Mutations in an antibody Fv directed at a DUF424 domain-containing protein

A phenylalanine on one strand of the target, a DUF424 domain-containing protein, lay against two heavy-chain loops of the starting antibody Fv. All structures and changes in binding described here were computed from modelled interfaces, not measured.

Target sequence: MAALVNGTTKTLSGSDPMPELLLNERDTAKGRLVSVCDADVLGEEFERGEVSLSIDPAFYDGPTADPQAVLDSLVRCDVANLVGNRAVGLAVEQGLVREESVLEFDGTRHAQLLRM

Starting Fv: VH: QVQLQESGPGLVKPSETLSLTCTVSGGFDISIAYSWGWIRQPPGKGLEWIGSIYYRRRILYNPSLKSRVTISVDTSKNQFSLKMNSMTAADTAVYYCARLLVLGPGMKARNPDSVKDYWGQGTLVTVSS VL: QSALTQPPSVSGAPGQRVAISCTGSSANIGIGGGVHWYQQLPRTAPKLLIYGNNKRPSGVPDRFSGSQSGTSASLVITGLQPEDEADYFCQSITIDSFRIVFGTGTKVTVL

Computed backbone of the complex, before any changes:
Amino acid sequence: MAALVNGTTKTLSGSDPMPELLLNERDTAKGRLVSVCDADVLGEEFERGEVSLSIDPAFYDGPTADPQAVLDSLVRCDVANLVGNRAVGLAVEQGLVREESVLEFDGTRHAQLLRM
Amino acid sequence: QVQLQESGPGLVKPSETLSLTCTVSGGFDISIAYSWGWIRQPPGKGLEWIGSIYYRRRILYNPSLKSRVTISVDTSKNQFSLKMNSMTAADTAVYYCARLLVLGPGMKARNPDSVKDYWGQGTLVTVSS
Amino acid sequence: QSALTQPPSVSGAPGQRVAISCTGSSANIGIGGGVHWYQQLPRTAPKLLIYGNNKRPSGVPDRFSGSQSGTSASLVITGLQPEDEADYFCQSITIDSFRIVFGTGTKVTVL
């Protein structure tokens, strides 16, 4: 599966550190909404075919959080939006998001976590 | 040019299972931007989404119908299907299959000229003894 | 899941302006990808008219426009034409799952 990072057959650079994770938590009328974003994709725009994905700071900016804090938040949320190869990869690795539910853009990944 | 066509029985007895098939010609690609789904419309009433197939074959259902609905896909035949159990008179409706634009948070179409939904012509299903 | 609320009908004379409201909640409007609008001519399938609150697919006249504010959206038809007589449905997705929600529908009558 390493060969499928961000939807292509690319190998992660051995010299690049993994990006920090940003964690945004809020309460809404439908419950607790969590957004998790790799810091290096914030404010960027990515494309796949006929659509693009913009990583809006209003939805995704937040304090940095270590992976355990992110996982603790994800298990308590009602809905989560995840963007970035690290953020999505963490959720897939922990079984919170199925691989086939991941949306692959050129340069990043996006997934939702739903607790019904 | 993409075309969708519903096929299946027009009359179903109460308590029986409706089975409909949508055949797609001109391209059956399940992309990020579009879902392929079933929508129904009781005569003189509004549209009700039943369920859809999303990117990588994720299937989602209307929660009010989920307990009795199954959607399946066979890409080798360019078809997707609806089964709805325990039909009642309240289920009498025109049933459409469609490819619908789905944009999540932060998503937008890159080219307005390429944005297009596709619908079948609809098939009336009557539930009657 | 609740349908989005629309007025049952609106009417106008040719050349006039009509507006159709679409009212939802913080669970389905104002949360992301925008409200879509469909036109359903008599005895036909619906057809996408507006997407993403205010974008027109190719071939849709500019007399159709859309907007969204808070938990509501609006479709405006200016220069009303006889062929605009149809049912109009708004559509959104739910915050929690991308599940599709349609509005209750509005019949536009051209007098």

Residues are numbered sequentially along each chain, not by an antibody scheme. Initially, CDR-H3 formed backbone hydrogen bonds with target Glu50, Ser52 and Ser54, while the light chain reached target Lys30, Gln112 and Leu114. Each step modified the current lead and was compared with it.

Step 1. Heavy Gly106→Asn and Ala109→Arg were combined in CDR-H3. The glycine had a backbone hydrogen bond with target Ser54, and the alanine grazed target Glu50 and Val51. The variant was predicted to bind far worse and was dropped. It could not be placed reliably on the target, so no contacts could explain the loss.

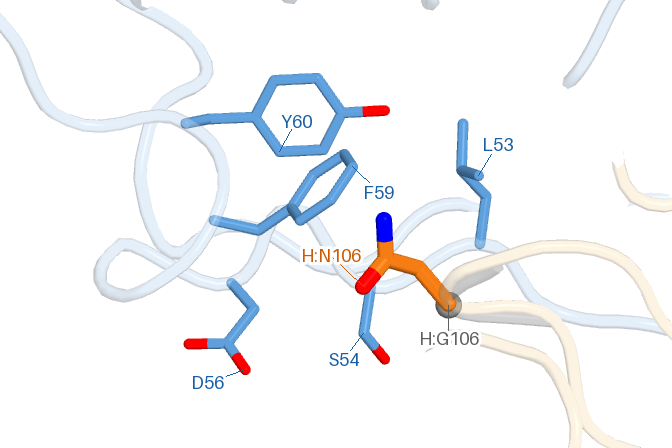
Heavy Gly106→Asn near target Leu53, Ser54, Phe59 and Tyr60, with the old side chain gray, the new one orange and target residues blue. Dashes in these pictures mark polar contacts in a single prediction; the description keeps to bonds found in a majority of the models.

Step 2. Heavy Arg56→Asp and Leu60→Tyr altered CDR-H2. The arginine had bonded to the backbone of target Glu99 and Val102 and formed a salt bridge with Glu104; the leucine had no stable contact. Predicted affinity increased greatly, and the variant became the current lead. Heavy Asp56 formed a salt bridge with target Arg98 and hydrogen bonds with Arg98 and Ser101, heavy Tyr55 also engaged Ser101, and heavy Tyr60 lay against target Leu114. Charge pairing and added nonpolar contact may both have helped, but the mutations were not tested separately.

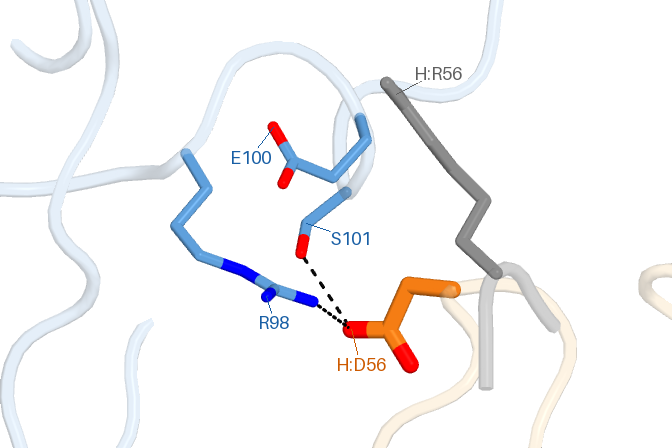
Heavy Arg56→Asp near target Arg98, Glu100 and Ser101, with the old binder superimposed on the new pose.

Step 3. Heavy Gly106→Tyr put a large ring at the position bonded to target Ser54. Predicted affinity was lower, and the glycine was kept. The backbone bond survived and the ring met target Tyr60, but heavy Pro105 lost target Phe59 and heavy Tyr55 eased away from target Ser101. The added bulk probably displaced neighboring residues.

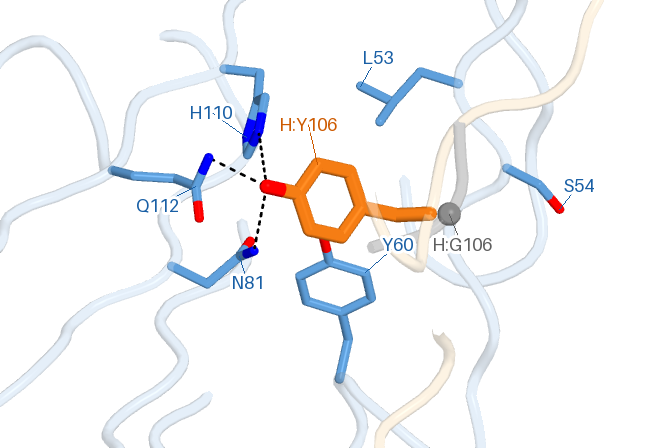
Heavy Gly106→Tyr among target Leu53, Ser54, Tyr60, Asn81, His110 and Gln112.

Step 4. Light Ile95→Asn replaced a CDR-L3 residue that rested on target Val79. This design was predicted to bind worse and was set aside. The asparagine only skimmed target Thr28, Lys30 and Val79, and the salt bridge from heavy Asp56 disappeared. A small polar amide was probably a poorer match for the valine surface.

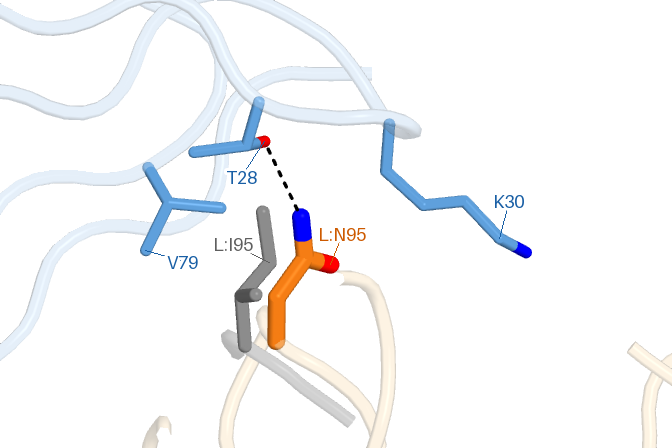
Light Ile95→Asn beside target Thr28, Lys30 and Val79.

Step 5. Heavy Ile32→Lys introduced a charge in CDR-H1, where the isoleucine had nestled against target Arg48, Val51 and Leu103. Predicted affinity decreased sharply, so the lead was unchanged. The lysine found no stable partner, the Fv moved on the target, and the heavy Asp56 salt bridge was lost. A positive charge probably suited neither the nonpolar patch nor the adjacent arginine.

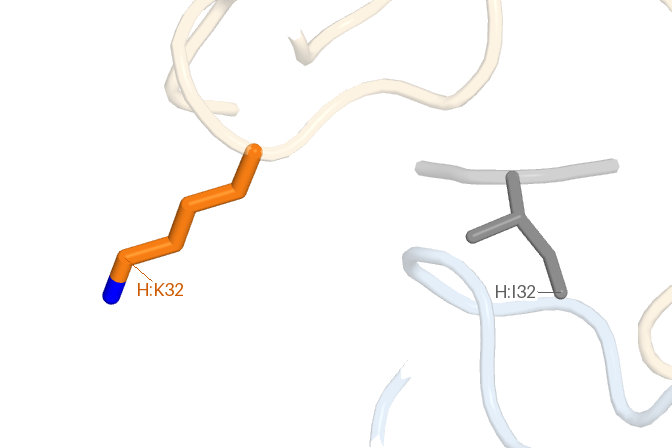
Heavy Ile32→Lys, with the old binder superimposed on the new pose and no target residue near enough to be drawn.

Step 6. Heavy Pro105→Tyr exchanged the CDR-H3 residue lying on target Phe59. Predicted affinity was essentially unchanged, and the proline stayed. The tyrosine kept that contact and added target Asn81, suggesting that either ring could cover the phenylalanine.

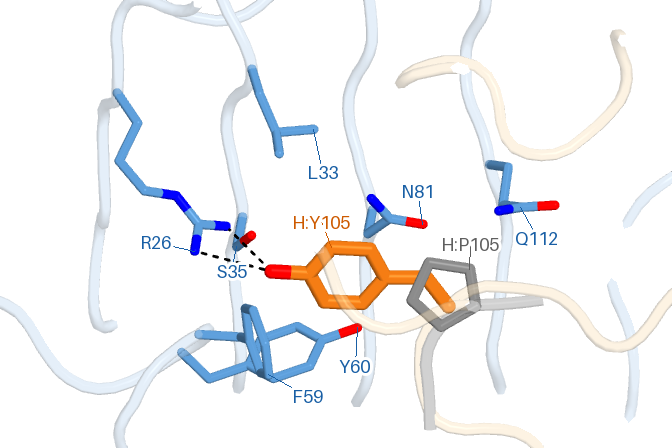
Heavy Pro105→Tyr near target Phe59, Tyr60 and Asn81.

Step 7. Heavy Arg110→Leu removed a side chain that lay along target Glu47, Glu50, Val51 and Ser52, with a salt bridge to Glu47 and a hydrogen bond to the Gly49 backbone. The variant was predicted to bind about as well and was not adopted. Leucine lost both polar links but preserved the packing and the backbone bond with target Glu50. The salt bridge therefore seemed to contribute little, as is common near solvent.

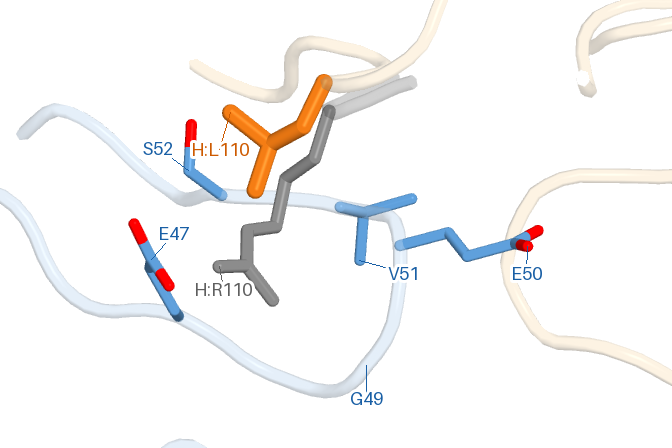
Heavy Arg110→Leu alongside target Glu47, Gly49, Glu50, Val51 and Ser52.

Step 8. Heavy Met107→Phe changed a CDR-H3 residue that, in the current lead, only brushed target Ser52, Leu53, Leu103, Phe105 and His110. Predicted affinity was higher, and the mutation was carried forward. The ring settled against target Val51, Leu53, Leu103, Phe105 and His110. Its broad, rigid face probably filled this largely hydrophobic pocket better than the flexible methionine.

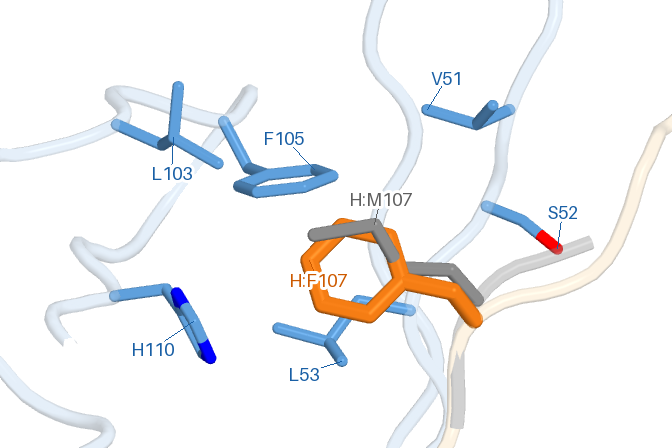
Heavy Met107→Phe among target Val51, Leu53, Leu103, Phe105 and His110.

Step 9. Heavy Gly106→Asn was paired with light Asp96→Thr. The glycine had bonded to target Ser54, while the CDR-L3 aspartate had a backbone hydrogen bond to target Gln112 and touched Leu114. The pair was predicted to bind far worse and was discarded. The asparagine kept the Ser54 bond and met target Phe59, but the Fv repositioned and the threonine lay against target Lys30 instead. Light Ile95 and Ser97 also lost contacts. Disruption of CDR-L3 may have contributed, although either mutation could have caused it.

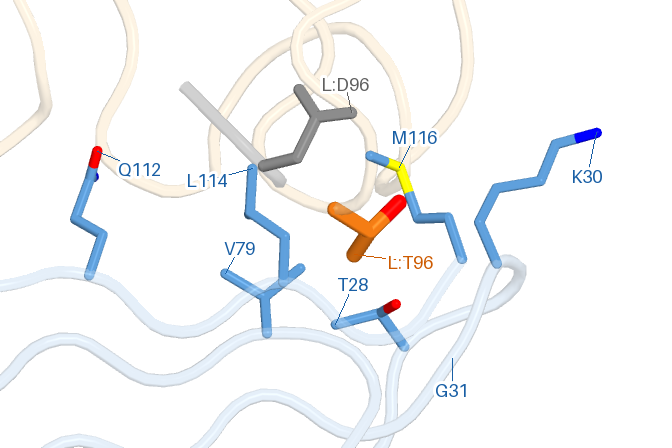
Light Asp96→Thr near target Lys30, Val79, Gln112 and Leu114.

Step 10. Light Ile31→Leu, at a CDR-L1 position that grazed target Phe59, accompanied light Asp96→Glu, at the contact with target Gln112 and Leu114. Predicted affinity held roughly level, and neither was retained. The leucine remained peripheral, the glutamate traded the aspartate's partners for target Lys30, and light Ile95 lost target Val79. These contacts thus appeared replaceable, which cast suspicion on heavy Asn106 in step 9 without proving its role.

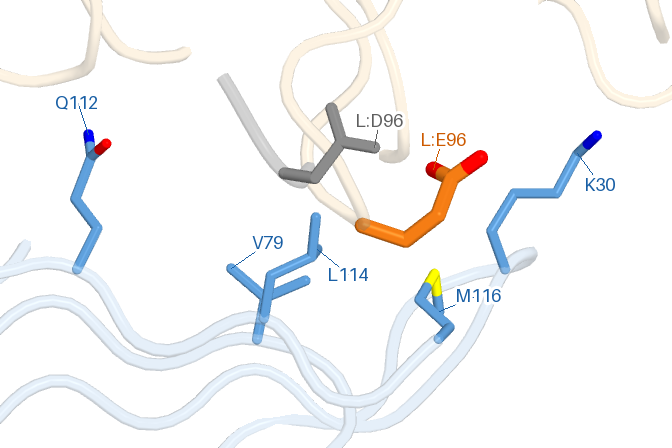
Light Asp96→Glu near target Lys30, Gln112 and Leu114.

Step 11. Heavy Ala109→Met and light Gly33→Ala were made together. The heavy-chain alanine had only marginal contact with target Glu50, and the CDR-L1 glycine had no persistent partner. The design was predicted to bind better and became the current lead. The methionine lay along target Glu50, whereas light Ala33 still had no steady contact. The longer side chain may have buried more surface, or the new alanine may have stiffened its loop; the pairing left this unresolved.

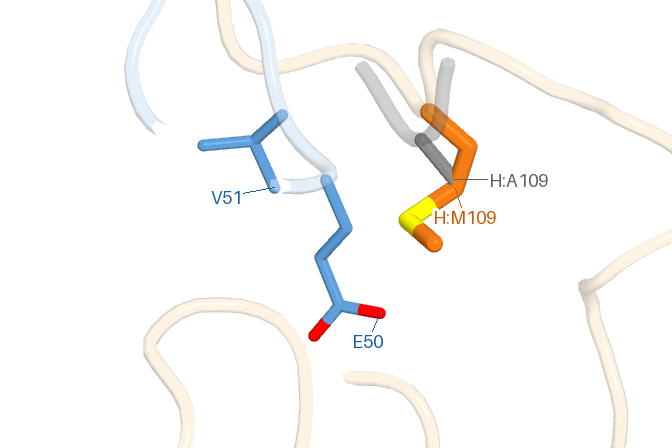
Heavy Ala109→Met beside target Glu50 and Val51.

Step 12. Heavy Gly106→Thr placed a small branched side chain at the backbone link to target Ser54. Predicted affinity decreased, and the glycine again remained. The threonine preserved that link, touched target Leu53 and Tyr60, and hydrogen-bonded to the latter, so the contacts did not explain the decline. The loop may need a backbone shape or close approach that glycine allows most easily.

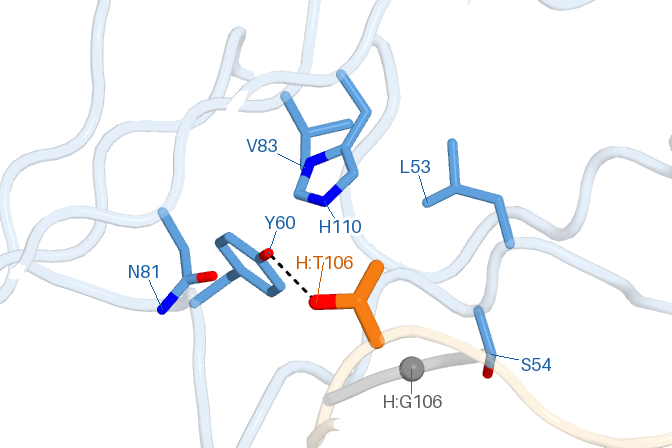
Heavy Gly106→Thr near target Leu53, Ser54, Tyr60 and Asn81.

Step 13. Heavy Pro105→Tyr and Gly106→Tyr replaced the neighbors that contacted target Phe59 and Ser54, respectively. Predicted affinity was much lower, and the pair was rejected. Both rings met target Phe59 and heavy Tyr106 reached target Asn81, but the Ser54 backbone bond was lost, as were light-chain contacts with target Ala29 and Val79. Adjacent large rings probably distorted the loop more than either had alone.

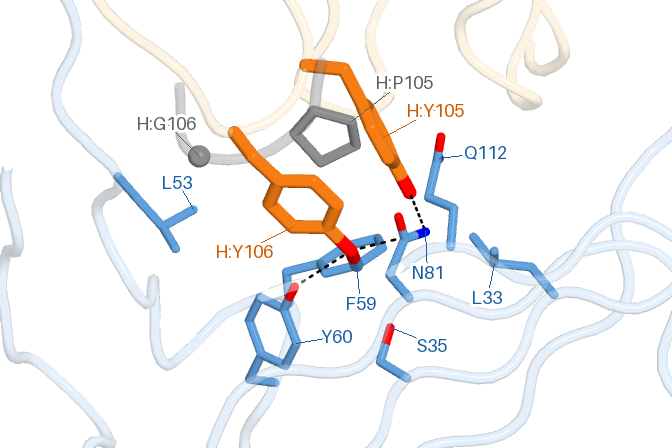
Heavy Pro105→Tyr and Gly106→Tyr near target Leu53, Phe59, Tyr60 and Asn81.

Step 14. Light Gly32→Tyr enlarged a CDR-L1 residue that had just reached target Phe59. Predicted affinity stayed about the same, and the lead stood. The tyrosine lay against Phe59 and hydrogen-bonded to target Arg26, while CDR-H2 regained bonds to target Ser101. Contacts with target Arg48, Ala29 and Val79 were lost elsewhere, possibly cancelling the gains.

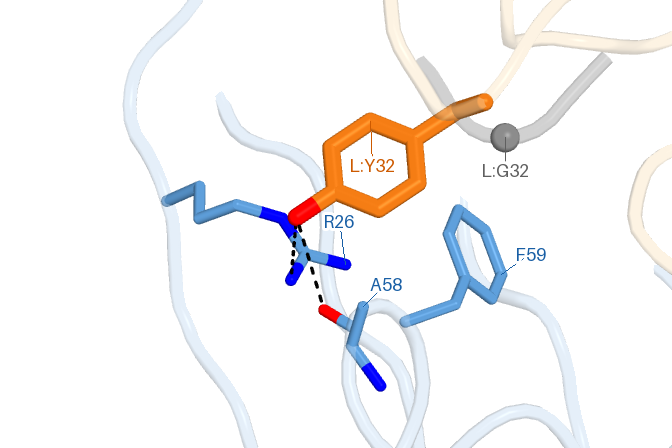
Light Gly32→Tyr near target Arg26, Ala58 and Phe59.

The best design was that of step 11, carrying heavy Arg56→Asp, Leu60→Tyr, Met107→Phe and Ala109→Met with light Gly33→Ala. It was predicted to bind far better than the starting Fv. Its interface was modelled with confidence, although the step 2 contacts of heavy Asp56 and Tyr60 were not evident in it.

Final Fv: VH: QVQLQESGPGLVKPSETLSLTCTVSGGFDISIAYSWGWIRQPPGKGLEWIGSIYYDRRIYYNPSLKSRVTISVDTSKNQFSLKMNSMTAADTAVYYCARLLVLGPGFKMRNPDSVKDYWGQGTLVTVSS VL: QSALTQPPSVSGAPGQRVAISCTGSSANIGIGAGVHWYQQLPRTAPKLLIYGNNKRPSGVPDRFSGSQSGTSASLVITGLQPEDEADYFCQSITIDSFRIVFGTGTKVTVL

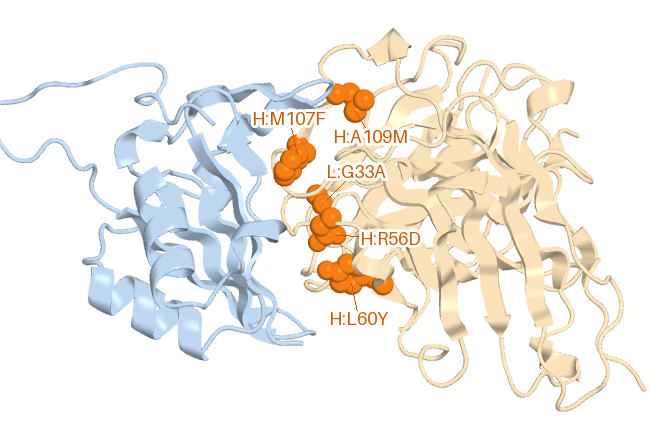
The final complex, with the target pale blue, the binder pale orange and side chains that differ from the start as orange spheres.

Overall, the predictions favored a CDR-H3 that paired its backbone with target Glu50, Ser52 and Ser54, with glycine at heavy 106 and an aromatic ring at heavy 107 filling the pocket around target Leu53, Leu103 and Phe105. They also favored nonpolar side chains at heavy 32, against target Val51 and Leu103, and at light 95, near target Val79. Heavy Asp56 with Tyr60, and heavy Met109 with light Ala33, were supported only as pairs. Heavy 105 and 110 and light 32 tolerated the alternatives tried. The changes to avoid were a positive charge at heavy 32, a small polar residue at light 95, and added side-chain bulk at heavy 106, even where it made new contacts.